Shaping a minibinder against a HEPN domain-containing protein

The site on this target, a HEPN domain-containing protein from the Terrabacteria group, posed a problem of mixed chemistry. Aromatic and aliphatic side chains lay among acidic ones on a mostly helical surface, so a binder had to cover nonpolar groups while accommodating the charges beside them. Binding was never measured; every structure and outcome here came from computational prediction.

Target sequence: MVLESVVIPKATHNLLQRLTGESRPDIALSLALKDLVRLRTESAEACIANFEKKYSMNFRDFVEAWKGGKIEDAYSYPVEQDYLEWEAAVTDLEALQEIVQWLA

Starting binder sequence: SKRIKKRIEFFKRKIRKLVKEISKKFNIEAEIYEKPYGLEVELKIPEEIKENYDLKRYVRQIKRFQKALKEEIEELRQ

This is the structural model for those sequences.
Amino acid sequence: MVLESVVIPKATHNLLQRLTGESRPDIALSLALKDLVRLRTESAEACIANFEKKYSMNFRDFVEAWKGGKIEDAYSYPVEQDYLEWEAAVTDLEALQEIVQWLA
Amino acid sequence: SKRIKKRIEFFKRKIRKLVKEISKKFNIEAEIYEKPYGLEVELKIPEEIKENYDLKRYVRQIKRFQKALKEEIEELRQ
């Protein structure tokens, strides 16, 4: 493991201690990173769940139905926007899952 | 055929939007080249930012839509 030293303001260190309950800055930073990744993961998962409920299918099935003309108004602005947002959430989740493995 | 062409237009619009966003956000030069098989994207990413999380997410999204575009163009030509 390669260690780096960084200088942080005293106020930043105090906030880390208050938020995490840890006095050691290395442990406090690790906990803050885990929380950030967890929050972003929950946000992406919530977005995916909302679209899965809206269309009653997972994203993979949605893409196939969209290609097959089975999605009503498939090329309307609202449906194209749903495709974009759903795909972005899937991409976010995959990237976050890779990061989670490094933090474990 | 008509649906395939609409999907091609959608993927091209998305790629161009993402390239514009990454170029503006990170102040990097970007070029898009229209090719028979799809869109080629050239990004001049400085070494000091190449591991940036947000930048890598943009690159992953661009590559995903480039793959989808290539697949649709191949389907159109069958």

The 78-residue binder met the target with two helices. Each design was compared with the parent, the best design up to that point.

The first design changed Y to F at position 53, in the second helix, where the tyrosine lay against the target's A95, L96 and I99. It was predicted to help binding and became the parent. F53 kept those contacts and added the target's R40 and D92, while binder D54 gained a salt bridge to R40. Without its hydroxyl, the ring probably settled more easily into this nonpolar patch.

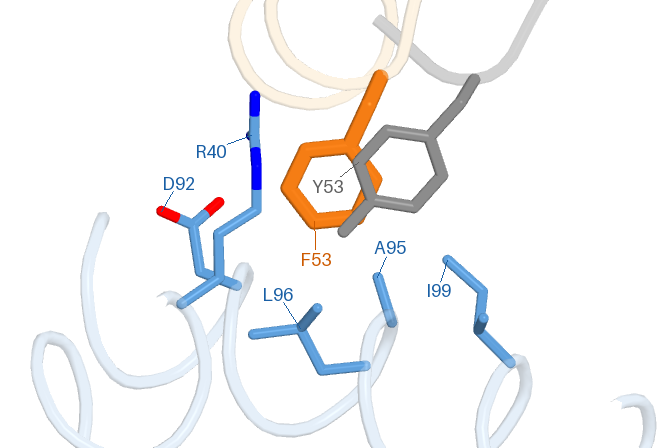
Y to F at position 53 beside target R40, D92, A95, L96 and I99, with the old side chain gray, the new one orange and target residues blue. Dashes in these pictures mark polar contacts in a single prediction; a bond that most other predictions lack is treated as absent in the text.

Next came K to M at position 14 and R to S at position 57. K14, in the first helix, had touched target E80 and Y83; R57 had touched A88 and T91 and formed a salt bridge with D92. With both included, the binder was expected to outbind the parent, and both were kept. M14 rested on target L84, a natural nonpolar partner, and S57 hydrogen bonded to D92. Their contributions could not be separated.

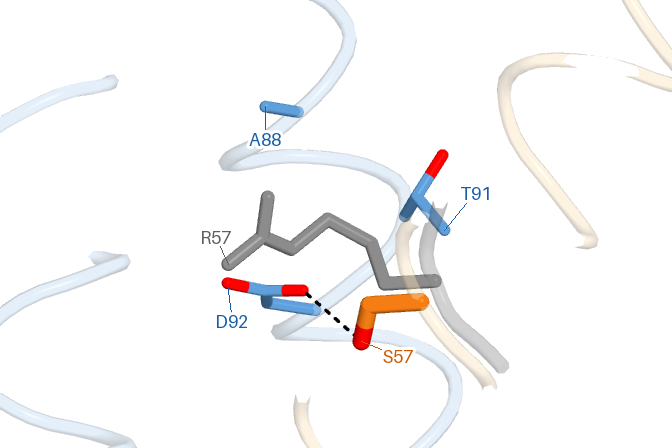
R to S at position 57, with target A88, T91 and D92.

E to S at position 21 and K to E at position 24 replaced first-helix residues with no steady target contact. The result was a predicted improvement and the new parent. Neither new residue reached the target, but binder R60 gained a salt bridge to target D92, and binder R64 met E87. Any benefit was presumably indirect.

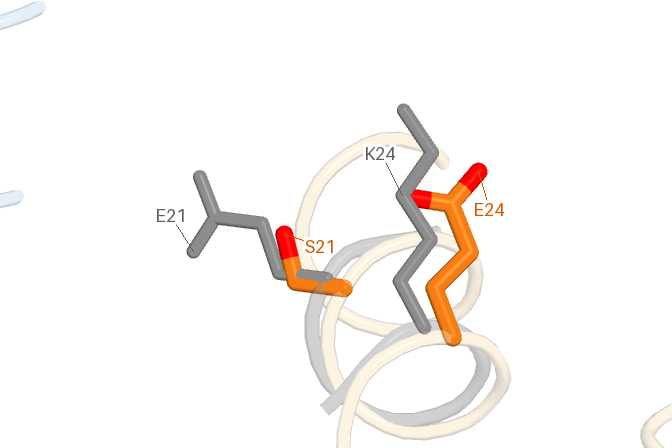
E to S at position 21 and K to E at position 24, with no target residue close enough to draw.

R to H at position 13 was paired with K to V at position 17. R13 had formed a salt bridge with target E80, while K17 only grazed Y77 and Q81. The pair seemed to hurt predicted binding badly and was dropped. H13 hydrogen bonded to E80, V17 brushed L84, and the bridge from binder R60 to D92 disappeared. A shorter, mostly neutral histidine may have been a poor partner for the acid.

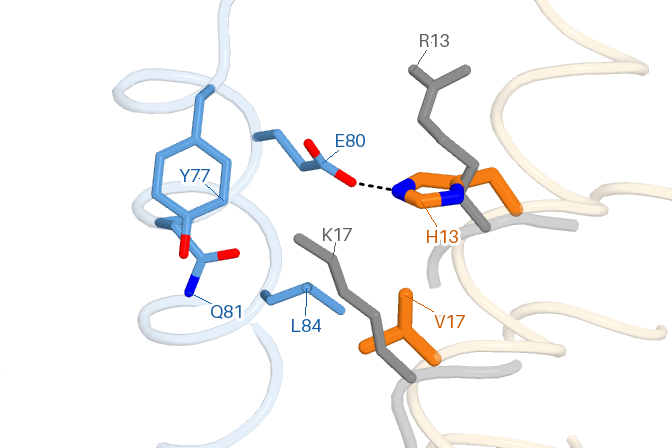
R to H at position 13 and K to V at position 17, with target Y77, E80, Q81 and L84.

E to G at position 9 removed a first-helix side chain with no steady target contact. This design was expected to track the parent closely and was not adopted. Glycine made no contact either, consistent with a position that mattered little to the interface.

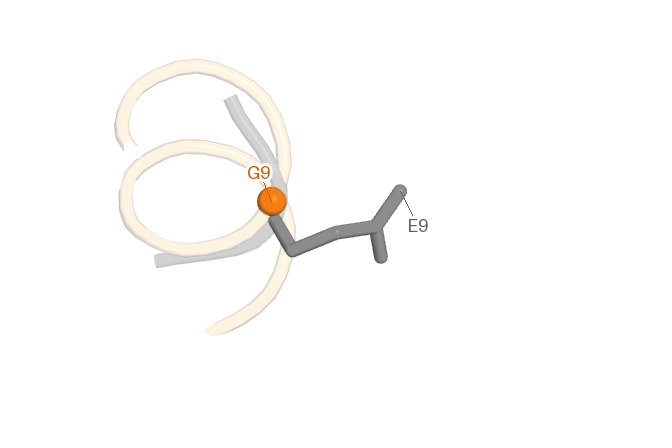
E to G at position 9, with no target residue close enough to draw.

D to E at position 54 and E to N at position 72 altered the binder's salt-bridge partners for target R40 and K67, respectively. The computed result was a regression, and the parent stayed. Neither replacement held a steady contact. Glutamate preserved the charge at 54, so reach may have mattered there, although the lost charge at 72 could also explain the result.

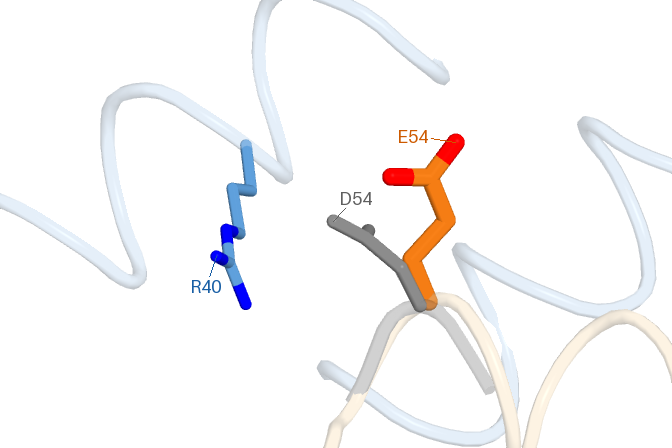
D to E at position 54, with target R40.

K to Y at position 6 replaced a lysine lying against target Y75. It was predicted to weaken binding and was discarded. Y6 still touched Y75 and hydrogen bonded to its backbone and to E80, but binder F10 lost Y75 and binder R60 lost its bridge to D92. The new bonds may have come at the cost of the wider fit.

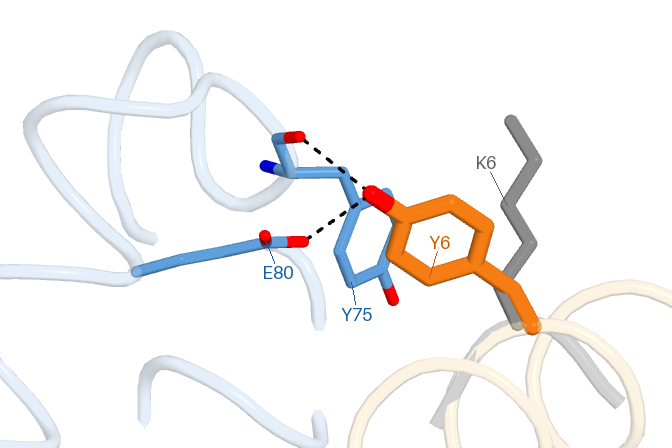
K to Y at position 6, with target Y75 and E80.

Another design combined F to Y at position 10 with F to M at position 53. F10 had nestled among target W66, Y75, E80 and Y83, and F53 had spanned R40, D92, A95, L96 and I99. With these changes, the binder was expected to fall far short of the parent, which remained. Y10 lost Y83, and M53 lost D92 and I99. Either an added hydroxyl or a flexible chain in place of a ring could have loosened the fit.

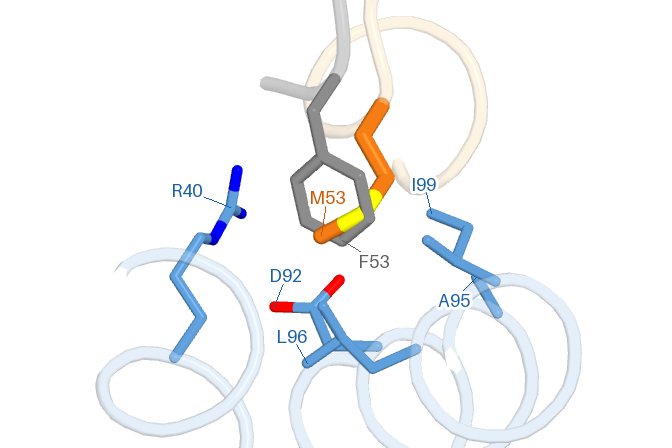
F to M at position 53, with target R40, D92, A95, L96 and I99.

F to Y at position 53 and S to R at position 57 restored two starting residues. Both F53 and S57 had contacted target D92, the serine through a hydrogen bond. The prediction was a step backward, and neither was kept. R57 formed a salt bridge with D92, while Y53 and binder R60 lost that partner. The two arginines may have competed for one carboxylate.

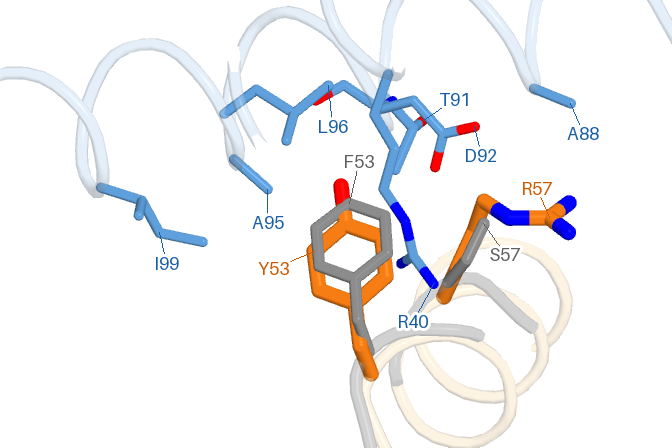
F to Y at position 53 and S to R at position 57, with target residues including R40, T91, D92 and A95.

R to W at position 7 came with F to H at position 53. R7 had lain along target W66 and K67 and hydrogen bonded to the K67 backbone; F53 had covered the patch around L96. Predicted binding suffered greatly, so the parent stood. W7 kept both neighbors but lost the hydrogen bond, and binder F11 lost W66. H53 left R40 and hydrogen bonded to D92, though its polar ring probably suited the patch poorly.

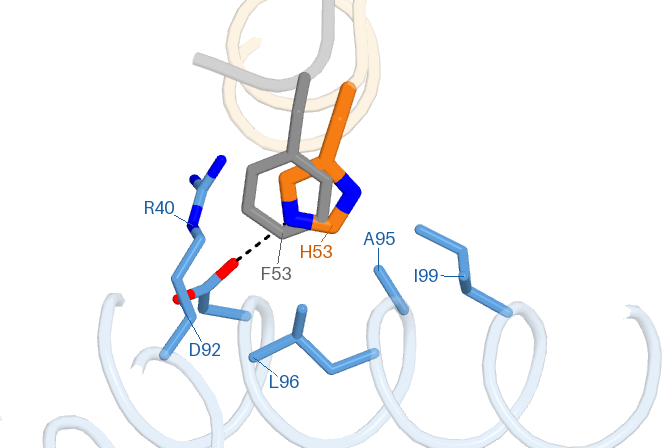
F to H at position 53, with target R40, D92, A95, L96 and I99.

M to K at position 14 and K to Q at position 56 were tried together. M14 had rested on target L84, whereas K56, in the second helix, had no steady contact. This binder was expected to underperform the parent and was set aside. K14 formed a salt bridge with target E80, and Q56 remained free. An exposed ion pair may have been worth less than covering the leucine.

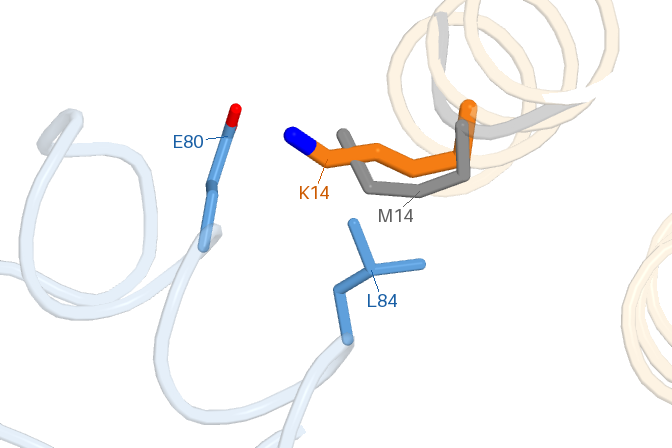
M to K at position 14, with target E80 and L84.

F to L at position 11 and M to D at position 14 changed residues resting on target W66 and L84, respectively. The computed outcome was a large regression, and both were rejected. The binder could not be placed reliably, so its contacts were unknown. A smaller side chain beside W66, or an acid near L84 and E80, could have been responsible.

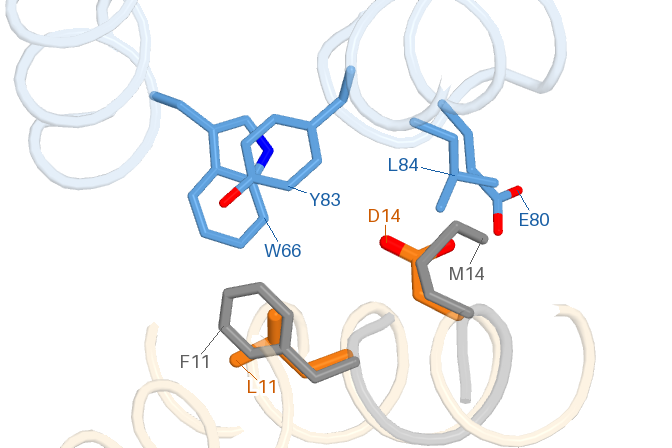
F to L at position 11 and M to D at position 14, with target W66, E80, Y83 and L84.

L to R at position 18 accompanied D to G at position 54. L18 had touched target L84, and D54 had paired with R40. Together they seemed very harmful to predicted binding and were dropped. R18 still reached L84, but G54 had no steady contact and binder F53 lost R40 and D92. Both a charge beside the leucine and the missing salt bridge were plausible costs.

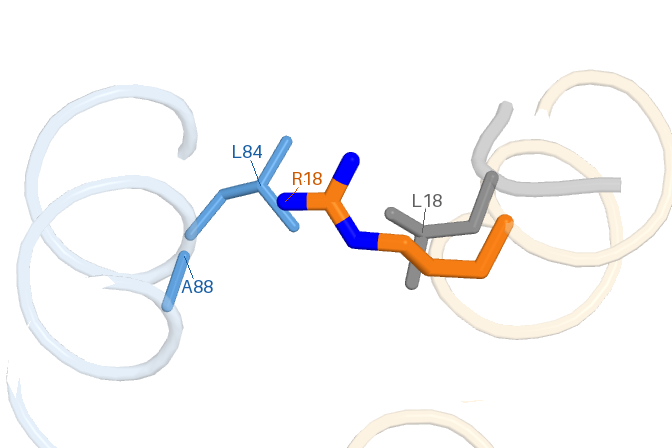
L to R at position 18, with target L84 and A88.

F to T at position 53 and F to S at position 65 removed the rings covering the target's L96 patch and its Y83 and L84, respectively. The binder was expected to trail far behind the parent, which was retained. T53 touched only I99, and S65 merely skimmed E87. Small polar side chains probably left too much nonpolar surface uncovered.

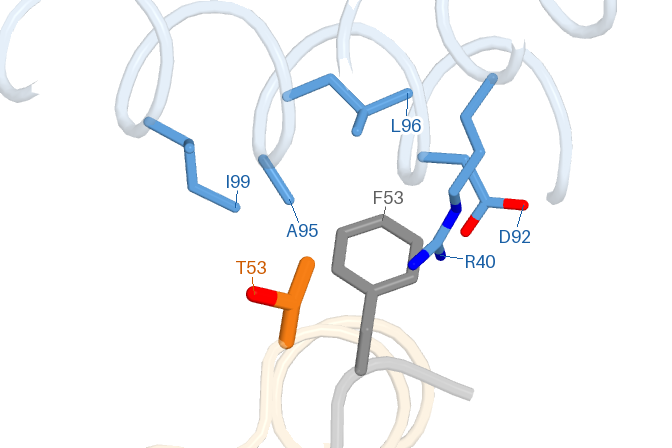
F to T at position 53, with target R40, D92, A95, L96 and I99.

R to M at position 60 was combined with Q to N at position 61. R60 had bridged to target D92 and touched A95; Q61 had touched A88 and hydrogen bonded to E87 and the L84 backbone. The prediction was a severe setback, and the parent stayed. No trustworthy binding arrangement emerged. Removing the charge or shortening the amide may have broken this polar network.

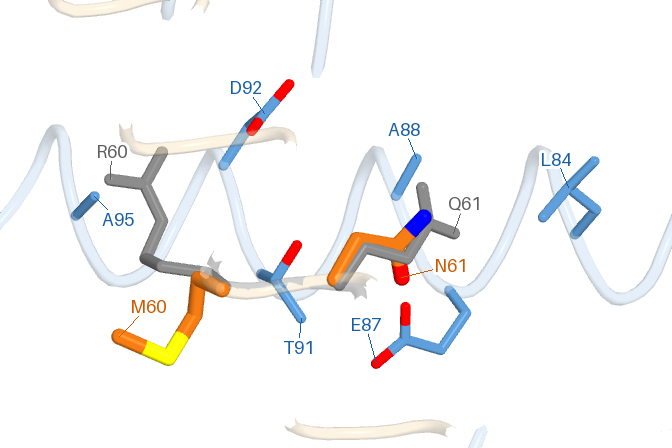
R to M at position 60 and Q to N at position 61, laid onto the parent's pose beside target L84, E87, A88, T91, D92 and A95.

K to Q at position 56 was then made alone, replacing a lysine with no steady target contact. It was predicted to help binding and became the parent. Q56 made no steady contact either, so the interface did not explain the gain. The result suggested that lysine at 14 had caused the earlier pair's decline.

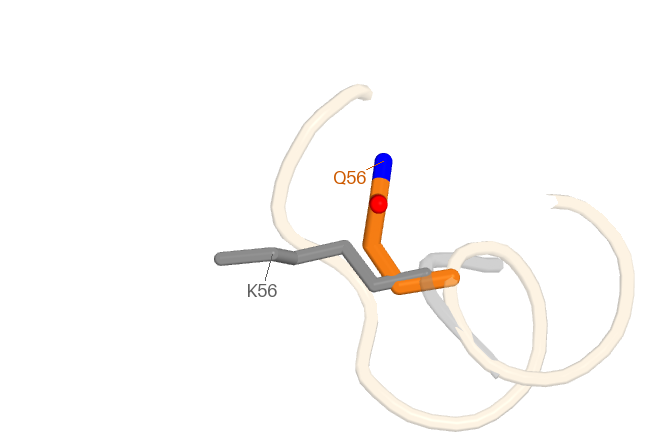
K to Q at position 56, with no target residue close enough to draw.

F to Y at position 53 by itself added a hydroxyl to the ring spanning target R40, D92, A95, L96 and I99. With it, the binder was expected to do far worse than the parent, and phenylalanine stayed. Y53 lost D92 and A95, and binder R60 lost its bridge to D92. As in the first design, the patch appeared to prefer a wholly nonpolar ring.

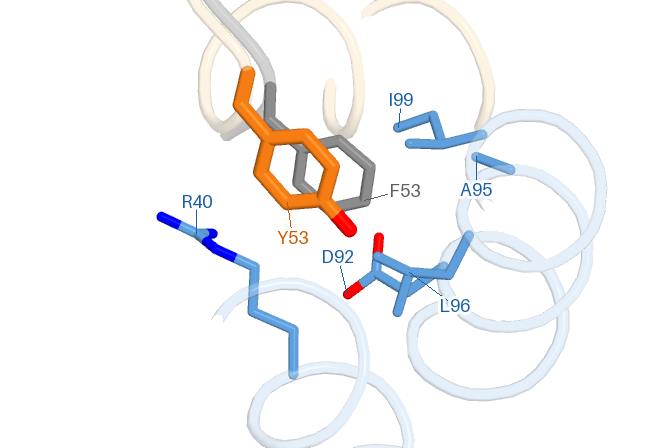
F to Y at position 53, with target R40, D92, A95, L96 and I99.

S to P at position 57 replaced the serine hydrogen bonded to target D92. The computed result was a steep decline, and the change was rejected. P57 hardly reached D92, and binder F53 and R60 both lost it. Proline cannot donate a hydrogen bond and may also have distorted the helix.

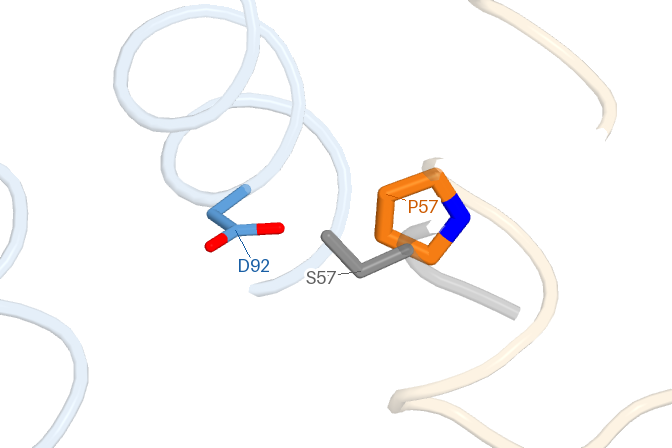
S to P at position 57, with target D92.

The best design carried F53, M14, S57, S21, E24 and Q56. It was predicted to bind far better than the start, with a confidently modelled interface.

Final binder sequence: SKRIKKRIEFFKRMIRKLVKSISEKFNIEAEIYEKPYGLEVELKIPEEIKENFDLQSYVRQIKRFQKALKEEIEELRQ

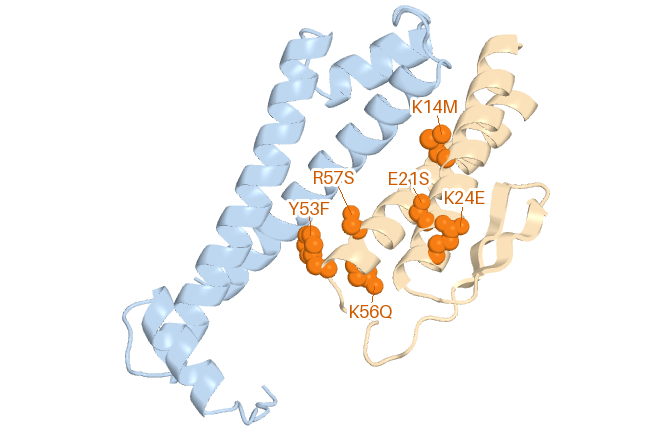
The final complex, with the target pale blue, the binder pale orange and side chains that differ from the start as orange spheres.

Overall, the predictions favored nonpolar cover with well-placed polar partners. The clearest preference was phenylalanine at binder position 53, over target A95, L96 and I99. The best design also placed F10 and F11 against target W66, with M14, L18 and F65 around L84. Its polar contacts joined binder R7 to the target's K67 backbone, R13 to E80, D54 to R40, S57 and R60 to D92, and Q61 and R64 to E87. Many of these positions were changed only in pairs, leaving their individual importance uncertain.

The predictions argued against tyrosine at 6 or 53, proline at 57 and, less directly, charges at 14 or smaller replacements for the interface rings. Many weaker designs lost the bridge between binder R60 and target D92, and new polar contacts elsewhere did not make up for what those designs gave up.